The binder covers a patch where helices of the target meet a short loop, a surface that combines exposed backbone, hydrophobic side chains and several charges. The target is a DUF1858 domain-containing protein from unclassified Spirochaetota, and the binder is a nanobody. All structures and binding effects here are computed, and none is measured by experiment.

Target sequence: MEIKKDTYVVEALKLSKEVAEVFRKYKLDCLKCKGMSEDTIEKVAFNNGLDLKVFLEDLNKAASCAS

Starting nanobody: ELQLVESGGGLVQAGGSLTVSCAASGFTFRIFLMGWSRQAPGKERELVAGINSRGPLYYADTVKGRFTISRDNAKNTLYLQMNSLKPEDTAMYYCARLRIDYDRGTITPAYWGQGTQVTVSG

Here is the predicted structure of the unmutated complex.
């Protein structure tokens, strides 16, 4: 499954443990925050000042490592 | 620790040019939206320019065509090239990490440095 800007954080986190590590690396401690986990990737990127394209690239790379 | 350290400010004559720089440390520079804001004495802080990984994404109308924002992710450095400077560009210039309020679509500084003074004499 490809992570897109309208993917929910909870769905992205199910793809691999490496996806959660991307969130930790960027100090997005959303694993304990219900508000962020209900947000889309786009909303998280905007509200945290992340470059959406770079964020999606890093997330999808991490998701493919689960294979 | 997160640090944004501005440099390159100074006194310049109207019509002149100046480049200010920002050294960033303590965070993963390449993924964050960066920008410059400024504050003249007695005025509100104004967002001047913003940039993402693909290039500039915002310029204030008052600087459009005269200022160029750029970044070097390998050196963790942000730049603002200022051309055709006017006395009204006199301000403290702040390097900033930016965020976008998702619901409003507005770009705002989230963190900023101590600033570098740019003074344009006319």
């Amino acid at each position: 499954m490809e992570i897109k800007k309208d993917t929910y954080v909870v769905e992205a986190l199910k793809l691999s443990k490496e996806v959660a590590e991307v969130f930790r690396k960027y100090k997005l401690d959303c694993l304990k925050c219900k508000g962020m986990s209900e947000d889309t990737i786009e909303k998280v990127a905007f509200n945290n000042g992340l470059d959406l394209k770079v964020f999606l690239e890093d997330l999808n790379k991490a998701a493919s490592c689960a294979s | 620790e997160l640090q944004l350290v501005e440099s390159g400010g100074g006194l310049v004559q109207a019509g002149g040019s100046l480049t200010v720089s920002c050294a960033a440390s303590g965070f993963t520079f390449r993924i964050f939206l960066m920008g410059w804001s400024r504050q003249a004495p007695g005025k509100e802080r104004e967002l001047v320019a913003g940039i993402n990984s693909r290039g500039p994404l915002y310029y204030a109308d008052t600087v459009k065509g005269r200022f160029t924002i750029s970044r070097d992710n390998a050196k963790n450095t942000l730049y603002l090239q200022m051309n055709s400077l006017k006395p009204e560009d006199t301000a403290m210039y702040y390097c900033a990490r930016l965020r976008i309020d998702y619901d409003r679509g507005t770009i705002t500084p989230a963190y900023w440095g101590q600033g570098t003074q740019v003074t344009v004499s006319g």

Numbering runs sequentially along each chain, without an antibody scheme. At the start, the nanobody's CDR1 lies along the target's loop of G49, L50 and D51, and CDR2 meets target D51 and K53. CDR3 rests against the target helix bearing E42, K43, F46 and N47. Each mutant is compared with the parent sequence, meaning the best design up to that point.

## Mutant 1: arginine at 31

The edit is I to R at position 31, in CDR1. The isoleucine sits against target Y26, L50, V54 and F55, and its backbone hydrogen-bonds to that of target D51. The mutant scores far below the parent sequence and is dropped. No reliable binding arrangement emerges, possibly because a charged side chain replaces one that fits a hydrophobic patch.

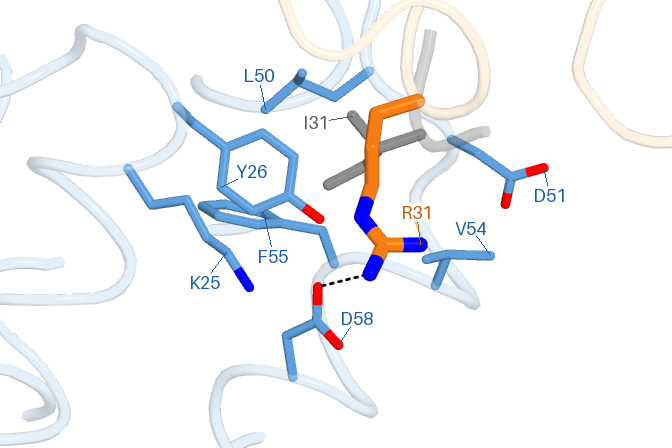
I to R at position 31 near target Y26, L50, V54 and F55, with the old side chain gray, the new one orange and target residues blue. Each close-up shows one of several predicted models, with close polar atoms joined by dashes; the discussion ignores those that don't recur across predictions.

## Mutant 2: tryptophan at 33

Binder L33, in CDR1, touches target G49, L50 and D51 and shares a backbone hydrogen bond with G49. Changing L to W at position 33 is predicted to impair binding severely, so leucine stays. The complex cannot be modelled with confidence. The indole may be too bulky for a place where the backbones come so close.

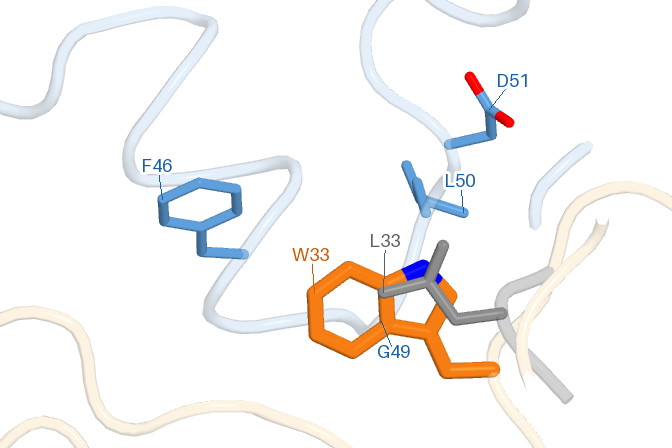
L to W at position 33, with target F46, G49, L50 and D51.

## Mutant 3: histidine at 97

R to H at position 97 replaces a CDR3 arginine that only grazes target N48. The edit is expected to reduce affinity greatly and is not kept. The nanobody's placement becomes uncertain, which so slight an original contact does not explain.

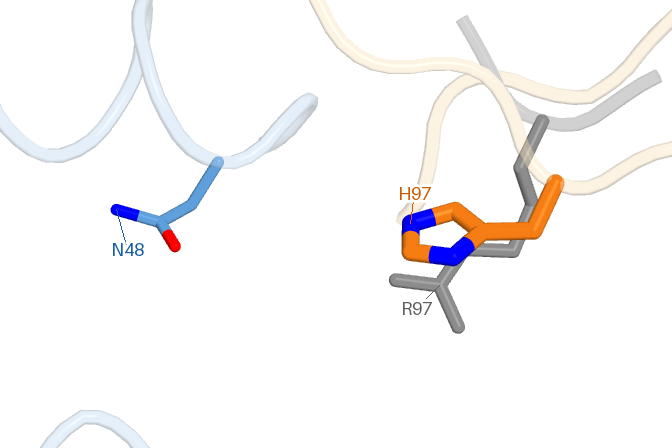
R to H at position 97, beside target N48.

## Mutant 4: histidine at 33

L to H at position 33 puts a polar ring in place of the leucine lying along target G49, L50 and D51. This mutant is expected to be a much weaker binder and is set aside. There is no dependable model of its interface, but histidine plausibly fits the loop less well than an aliphatic side chain.

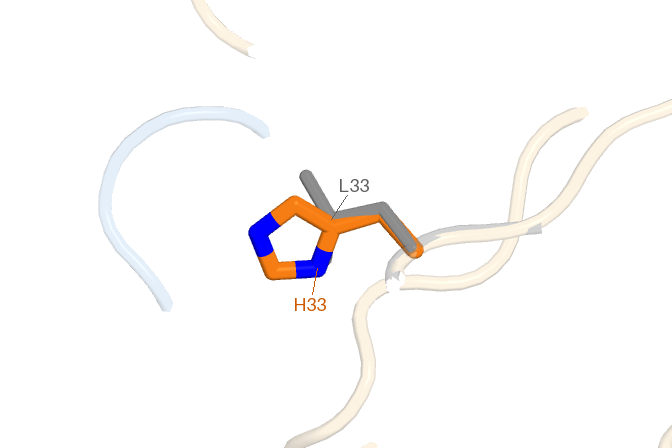
L to H at position 33, with the old binder laid onto the new pose and no target residue near enough to draw.

## Mutant 5: serine at 97

R to S at position 97 removes the charge and most of the length of the side chain that brushes target N48. It scores far below the parent sequence, which retains arginine. As with histidine, the binding mode is unresolved. Arginine may support the shape of CDR3 or supply useful charge, though the contacts establish neither.

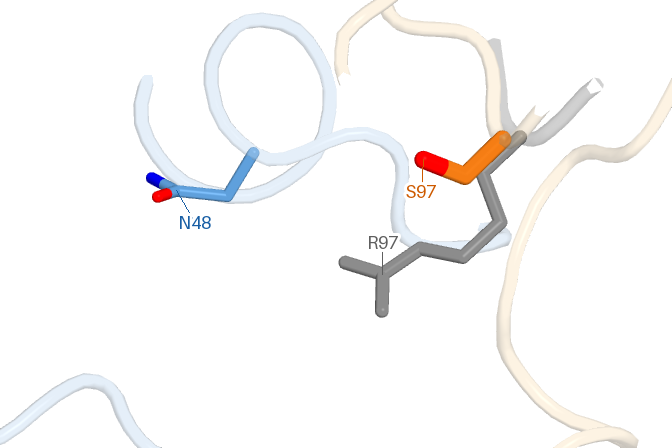
R to S at position 97, with target N48.

## Mutant 6: arginine at 102

The edit is Y to R at position 102, in CDR3. The tyrosine lies against target E42, K43 and F46, hydrogen-bonding to E42 and, through its backbone, to target N47. A large reduction in affinity is expected, and the edit is discarded. No trustworthy pose results. Arginine could in principle pair with target E42, but that apparently cannot replace the ring's fit against the helix.

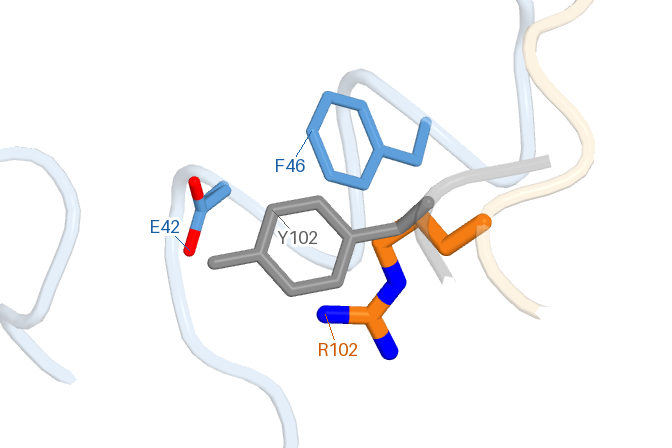
Y to R at position 102, with the old binder laid onto the new pose near target E42 and F46.

## Mutant 7: asparagine at 32

Binder F32, in CDR1, rests on target L50. The edit F to N at position 32 is predicted to impair binding greatly and goes no further. The model no longer settles on a clear interface, suggesting that a small amide cannot cover the target leucine as an aromatic ring does.

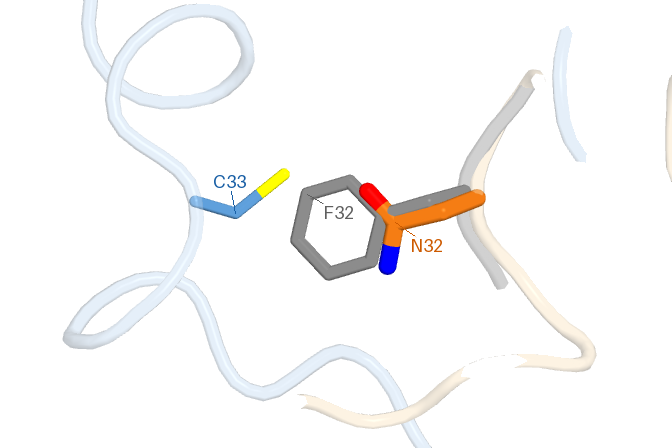
F to N at position 32, with the old binder laid onto the new pose and target C33 drawn.

## Mutant 8: isoleucine at 33

L to I at position 33 moves the branch point of the side chain that contacts target G49, L50 and D51. The edit is expected to enhance affinity, and this mutant becomes the parent sequence.

Binder I33 keeps the backbone hydrogen bond and the contacts with target G49 and L50, but leaves D51. Elsewhere, binder R99 now presses against target N47. Branching next to the backbone favors an extended conformation, which may steady the pairing with the target loop.

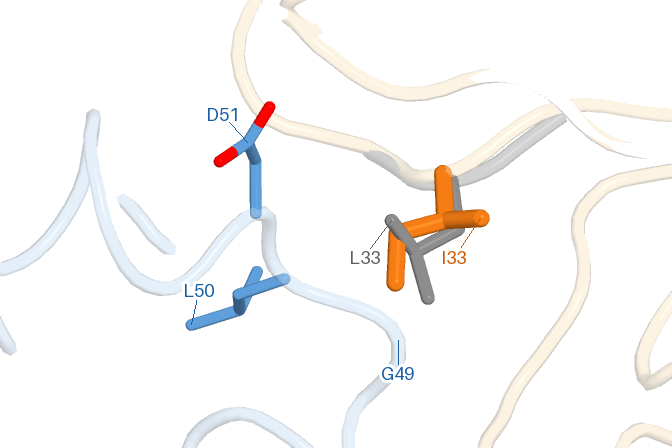
L to I at position 33, against target G49, L50 and D51.

## Mutant 9: leucine at 102

Y to L at position 102 replaces the tyrosine that covers target E42, K43 and F46 and hydrogen-bonds to E42 and N47. The result scores below the parent sequence, so tyrosine remains. Leucine still touches target K43 and F46, but the links to E42 and N47 disappear, and binder R54 no longer rests on target K53. Hydrophobic contact seems to do only part of the tyrosine's job.

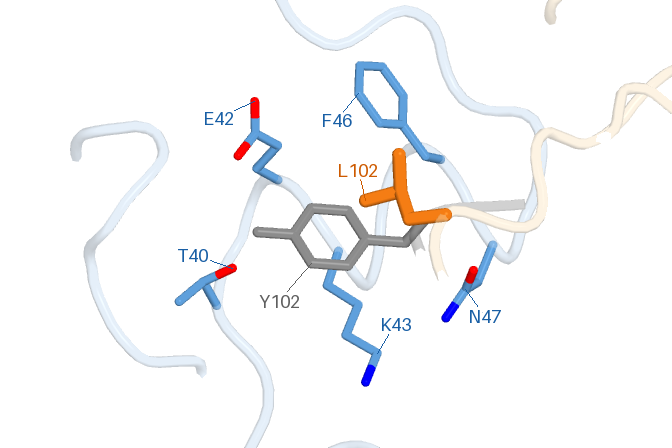
Y to L at position 102, with target E42, K43, F46 and N47.

## Mutant 10: tyrosine at 32

F to Y at position 32 adds a hydroxyl to the ring resting on target L50. This is predicted to improve binding, and the edit joins I33 in the parent sequence. The ring stays on target L50 with no new hydrogen bond evident, while binder R30 is no longer close to the like charge of target K25. The benefit may therefore be indirect, through reduced repulsion.

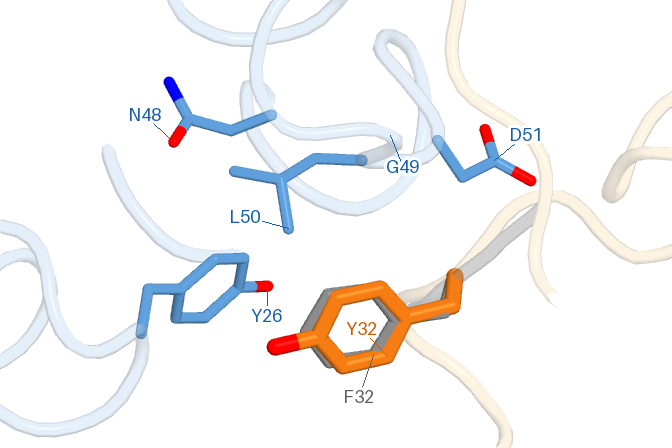
F to Y at position 32, among target Y26, N48, G49, L50 and D51.

## Mutant 11: serine at 30

Binder R30, in CDR1, forms a salt bridge with target D58. With R to S at position 30, the nanobody is expected to be a far weaker binder, and the edit is rejected. Serine only skims target V54, and binder R54 loses its packing against target K53. The missing salt bridge is the likeliest cause, since serine has neither the reach nor the charge for it.

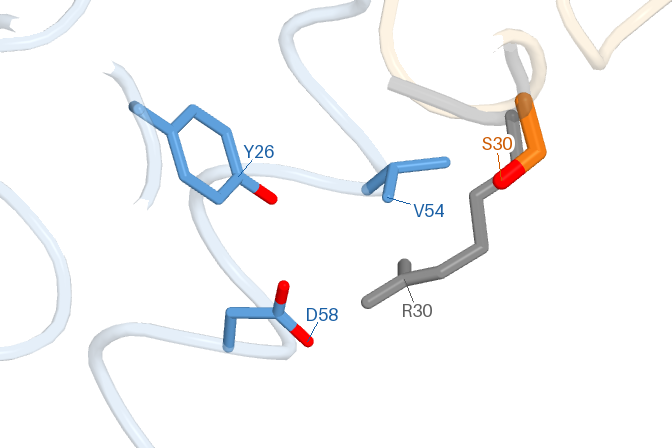
R to S at position 30, with target Y26, V54 and D58.

## Mutant 12: arginine at 31

I to R at position 31 returns, now alongside binder Y32 and I33. Here the isoleucine at 31 touches target Y26 and L50 and pairs with the backbone of target D51. The mutant scores far above the parent sequence and takes its place.

Binder R31 preserves the backbone pairing and the contact with target Y26, and adds a hydrogen bond to the backbone of target K25. Its aliphatic stem probably serves the ring while its tip finds a polar partner. The same edit scores poorly in mutant 1, so the edits at 32 and 33, singly or together, may position CDR1 to accept it.

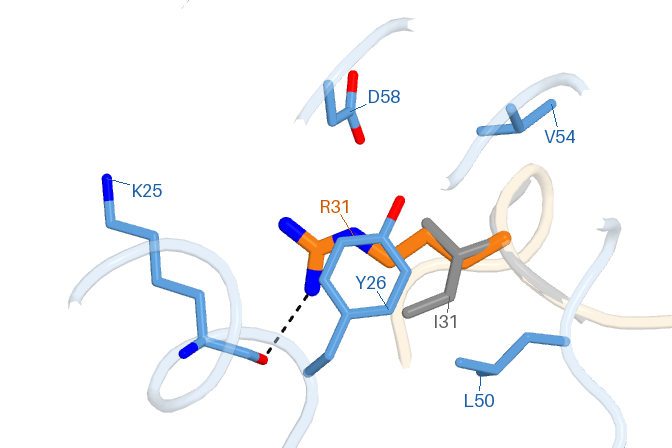
I to R at position 31, with target K25, Y26, L50, V54 and D58.

## Mutant 13: glutamate at 54

R to E at position 54 reverses the charge of a CDR2 residue that now makes only glancing contact with target K53. Predicted binding is essentially unchanged, and the parent sequence stands. The glutamate does lie against target K53, but charge may count for little if this contact is exposed to water.

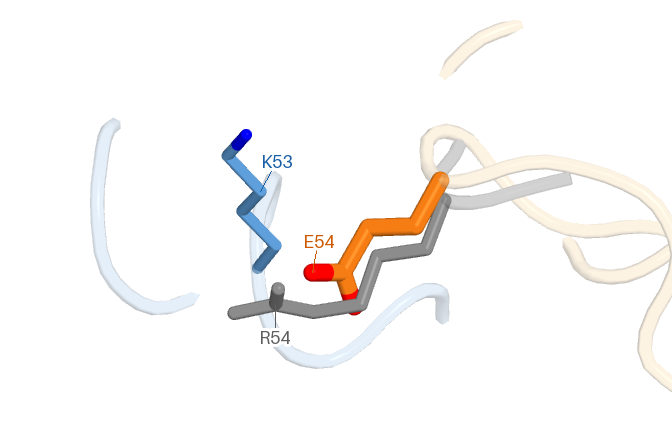
R to E at position 54, beside target K53.

## Mutant 14: lysine at 53

Binder S53, in CDR2, hydrogen-bonds to target D51 through both backbone and side chain. S to K at position 53 is expected to reduce affinity sharply, so serine is retained. The prediction gives no reliable docking. Although its charge complements the aspartate, lysine is probably too long to preserve this close geometry.

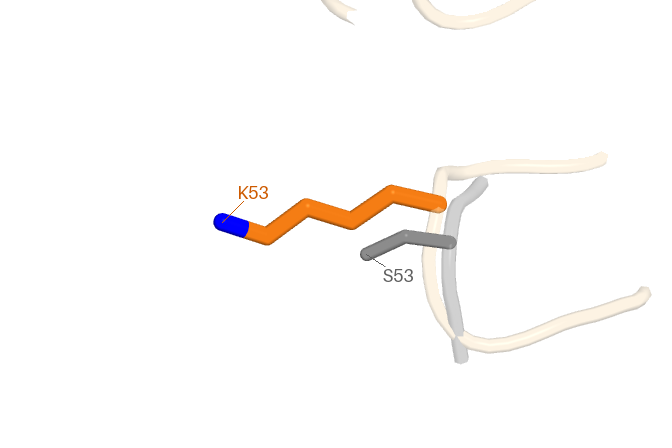
S to K at position 53, with the old binder laid onto the new pose and no target residue close enough to show.

## Mutant 15: valine at 33

I to V at position 33 shortens the side chain touching target G49 and L50. The mutant scores about level with the parent sequence, which keeps isoleucine. Valine holds the backbone hydrogen bond to target G49 but gives up the packing. This suggests that the branching the two residues share matters more than those contacts.

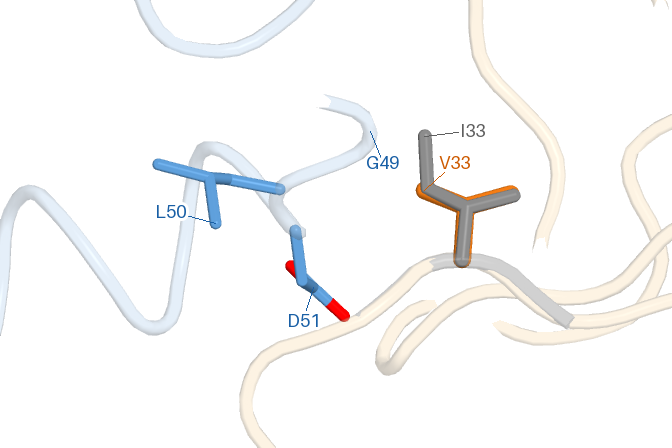
I to V at position 33, with target G49, L50 and D51.

## Mutant 16: lysine at 31

R to K at position 31 conserves the charge of a residue that leans on target Y26 and hydrogen-bonds to the backbones of target K25 and D51. Binding is predicted to be badly impaired, and arginine stays. The pose is too uncertain to interpret. Positive charge alone appears insufficient, so arginine's reach and flat, hydrogen-donating tip may be what count.

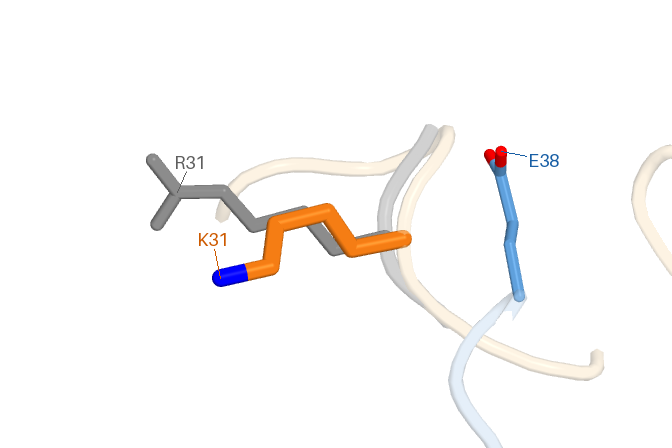
R to K at position 31, with the old binder laid onto the new pose and target E38 drawn.

## Mutant 17: tyrosine at 33

I to Y at position 33 places an aromatic ring where isoleucine meets target G49 and L50. The mutant is expected to be a much weaker binder and is not carried forward. The backbone hydrogen bond to target G49 survives, but packing shifts from G49 and L50 to D51. Like tryptophan and histidine, tyrosine seems poorly shaped for this spot.

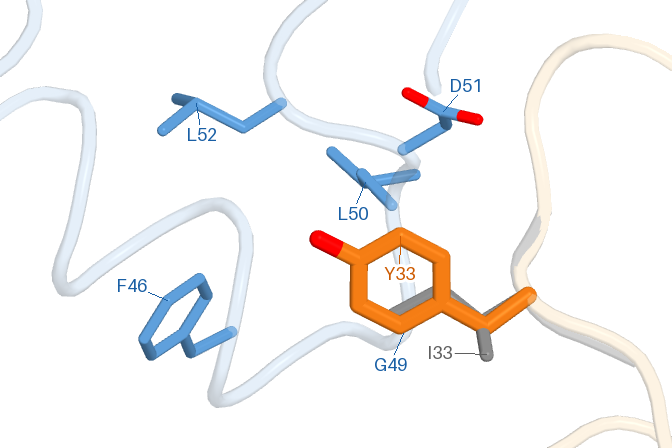
I to Y at position 33, with target F46, G49, L50, D51 and L52.

## Mutant 18: glutamine at 33

I to Q at position 33 swaps the isoleucine on target G49 and L50 for a flexible, polar residue. It scores below the parent sequence and is dropped. Glutamine keeps the backbone hydrogen bond to target G49 but packs only against L50, and binder R99 loses a hydrogen bond to target N47. Position 33 may thus influence how CDR3 is seated.

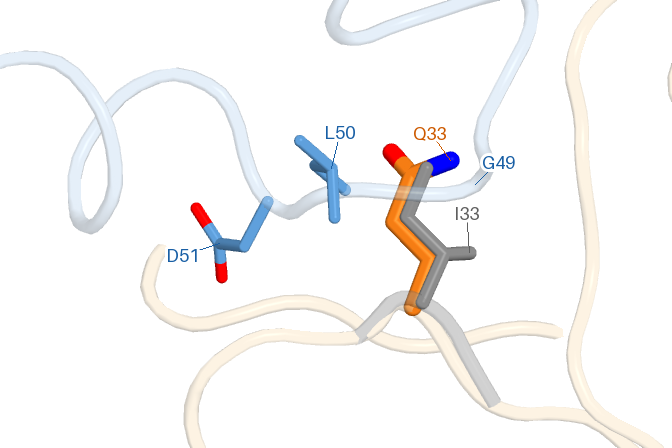
I to Q at position 33, with target G49, L50 and D51.

## The resulting design

The best design overall is mutant 12, which carries I to R at position 31, F to Y at position 32 and L to I at position 33. It scores far above the starting nanobody, and its interface is predicted with confidence.

Final sequence: ELQLVESGGGLVQAGGSLTVSCAASGFTFRRYIMGWSRQAPGKERELVAGINSRGPLYYADTVKGRFTISRDNAKNTLYLQMNSLKPEDTAMYYCARLRIDYDRGTITPAYWGQGTQVTVSG

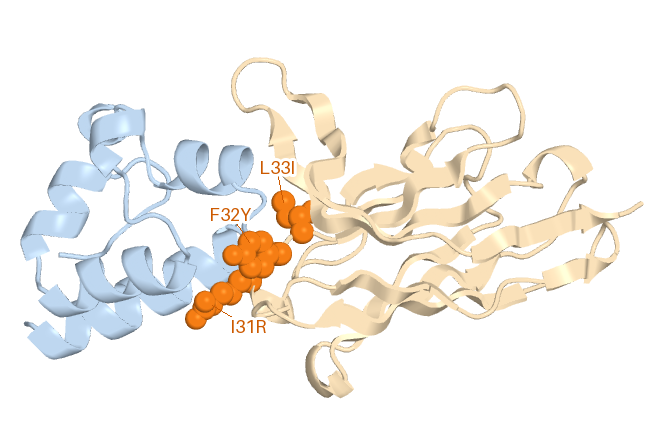
The whole final complex, with the target pale blue, the binder pale orange and the side chains that differ from the start as orange spheres.

## What this target wants from a binder

The predictions favor a CDR1 whose backbone pairs with target G49 and D51. Binder position 33 does best with a compact, beta-branched residue, isoleucine or valine, and position 32 with an aromatic ring over target L50, preferably tyrosine. With binder Y32 and I33 present, arginine is favored at 31, where it reaches past target Y26 to the backbone of K25. Arginine at 30 supplies the salt bridge to target D58.

Outside CDR1, the models favor a small hydrogen-bonding residue, serine, at binder position 53, and tyrosine at 102 against target E42, K43 and F46. Binder R99 and I100 hold target N47 and F46 respectively, although no edit tests them. Binder R97 is worth keeping despite its slight contact, whereas position 54 accepts either arginine or glutamate.

The predictions argue against rings or glutamine at binder position 33, asparagine at 32, serine at 30, and lysine at 31 or 53. They also caution against choosing a side chain by charge alone, and against assuming that an edit will behave the same way once its neighbors have changed.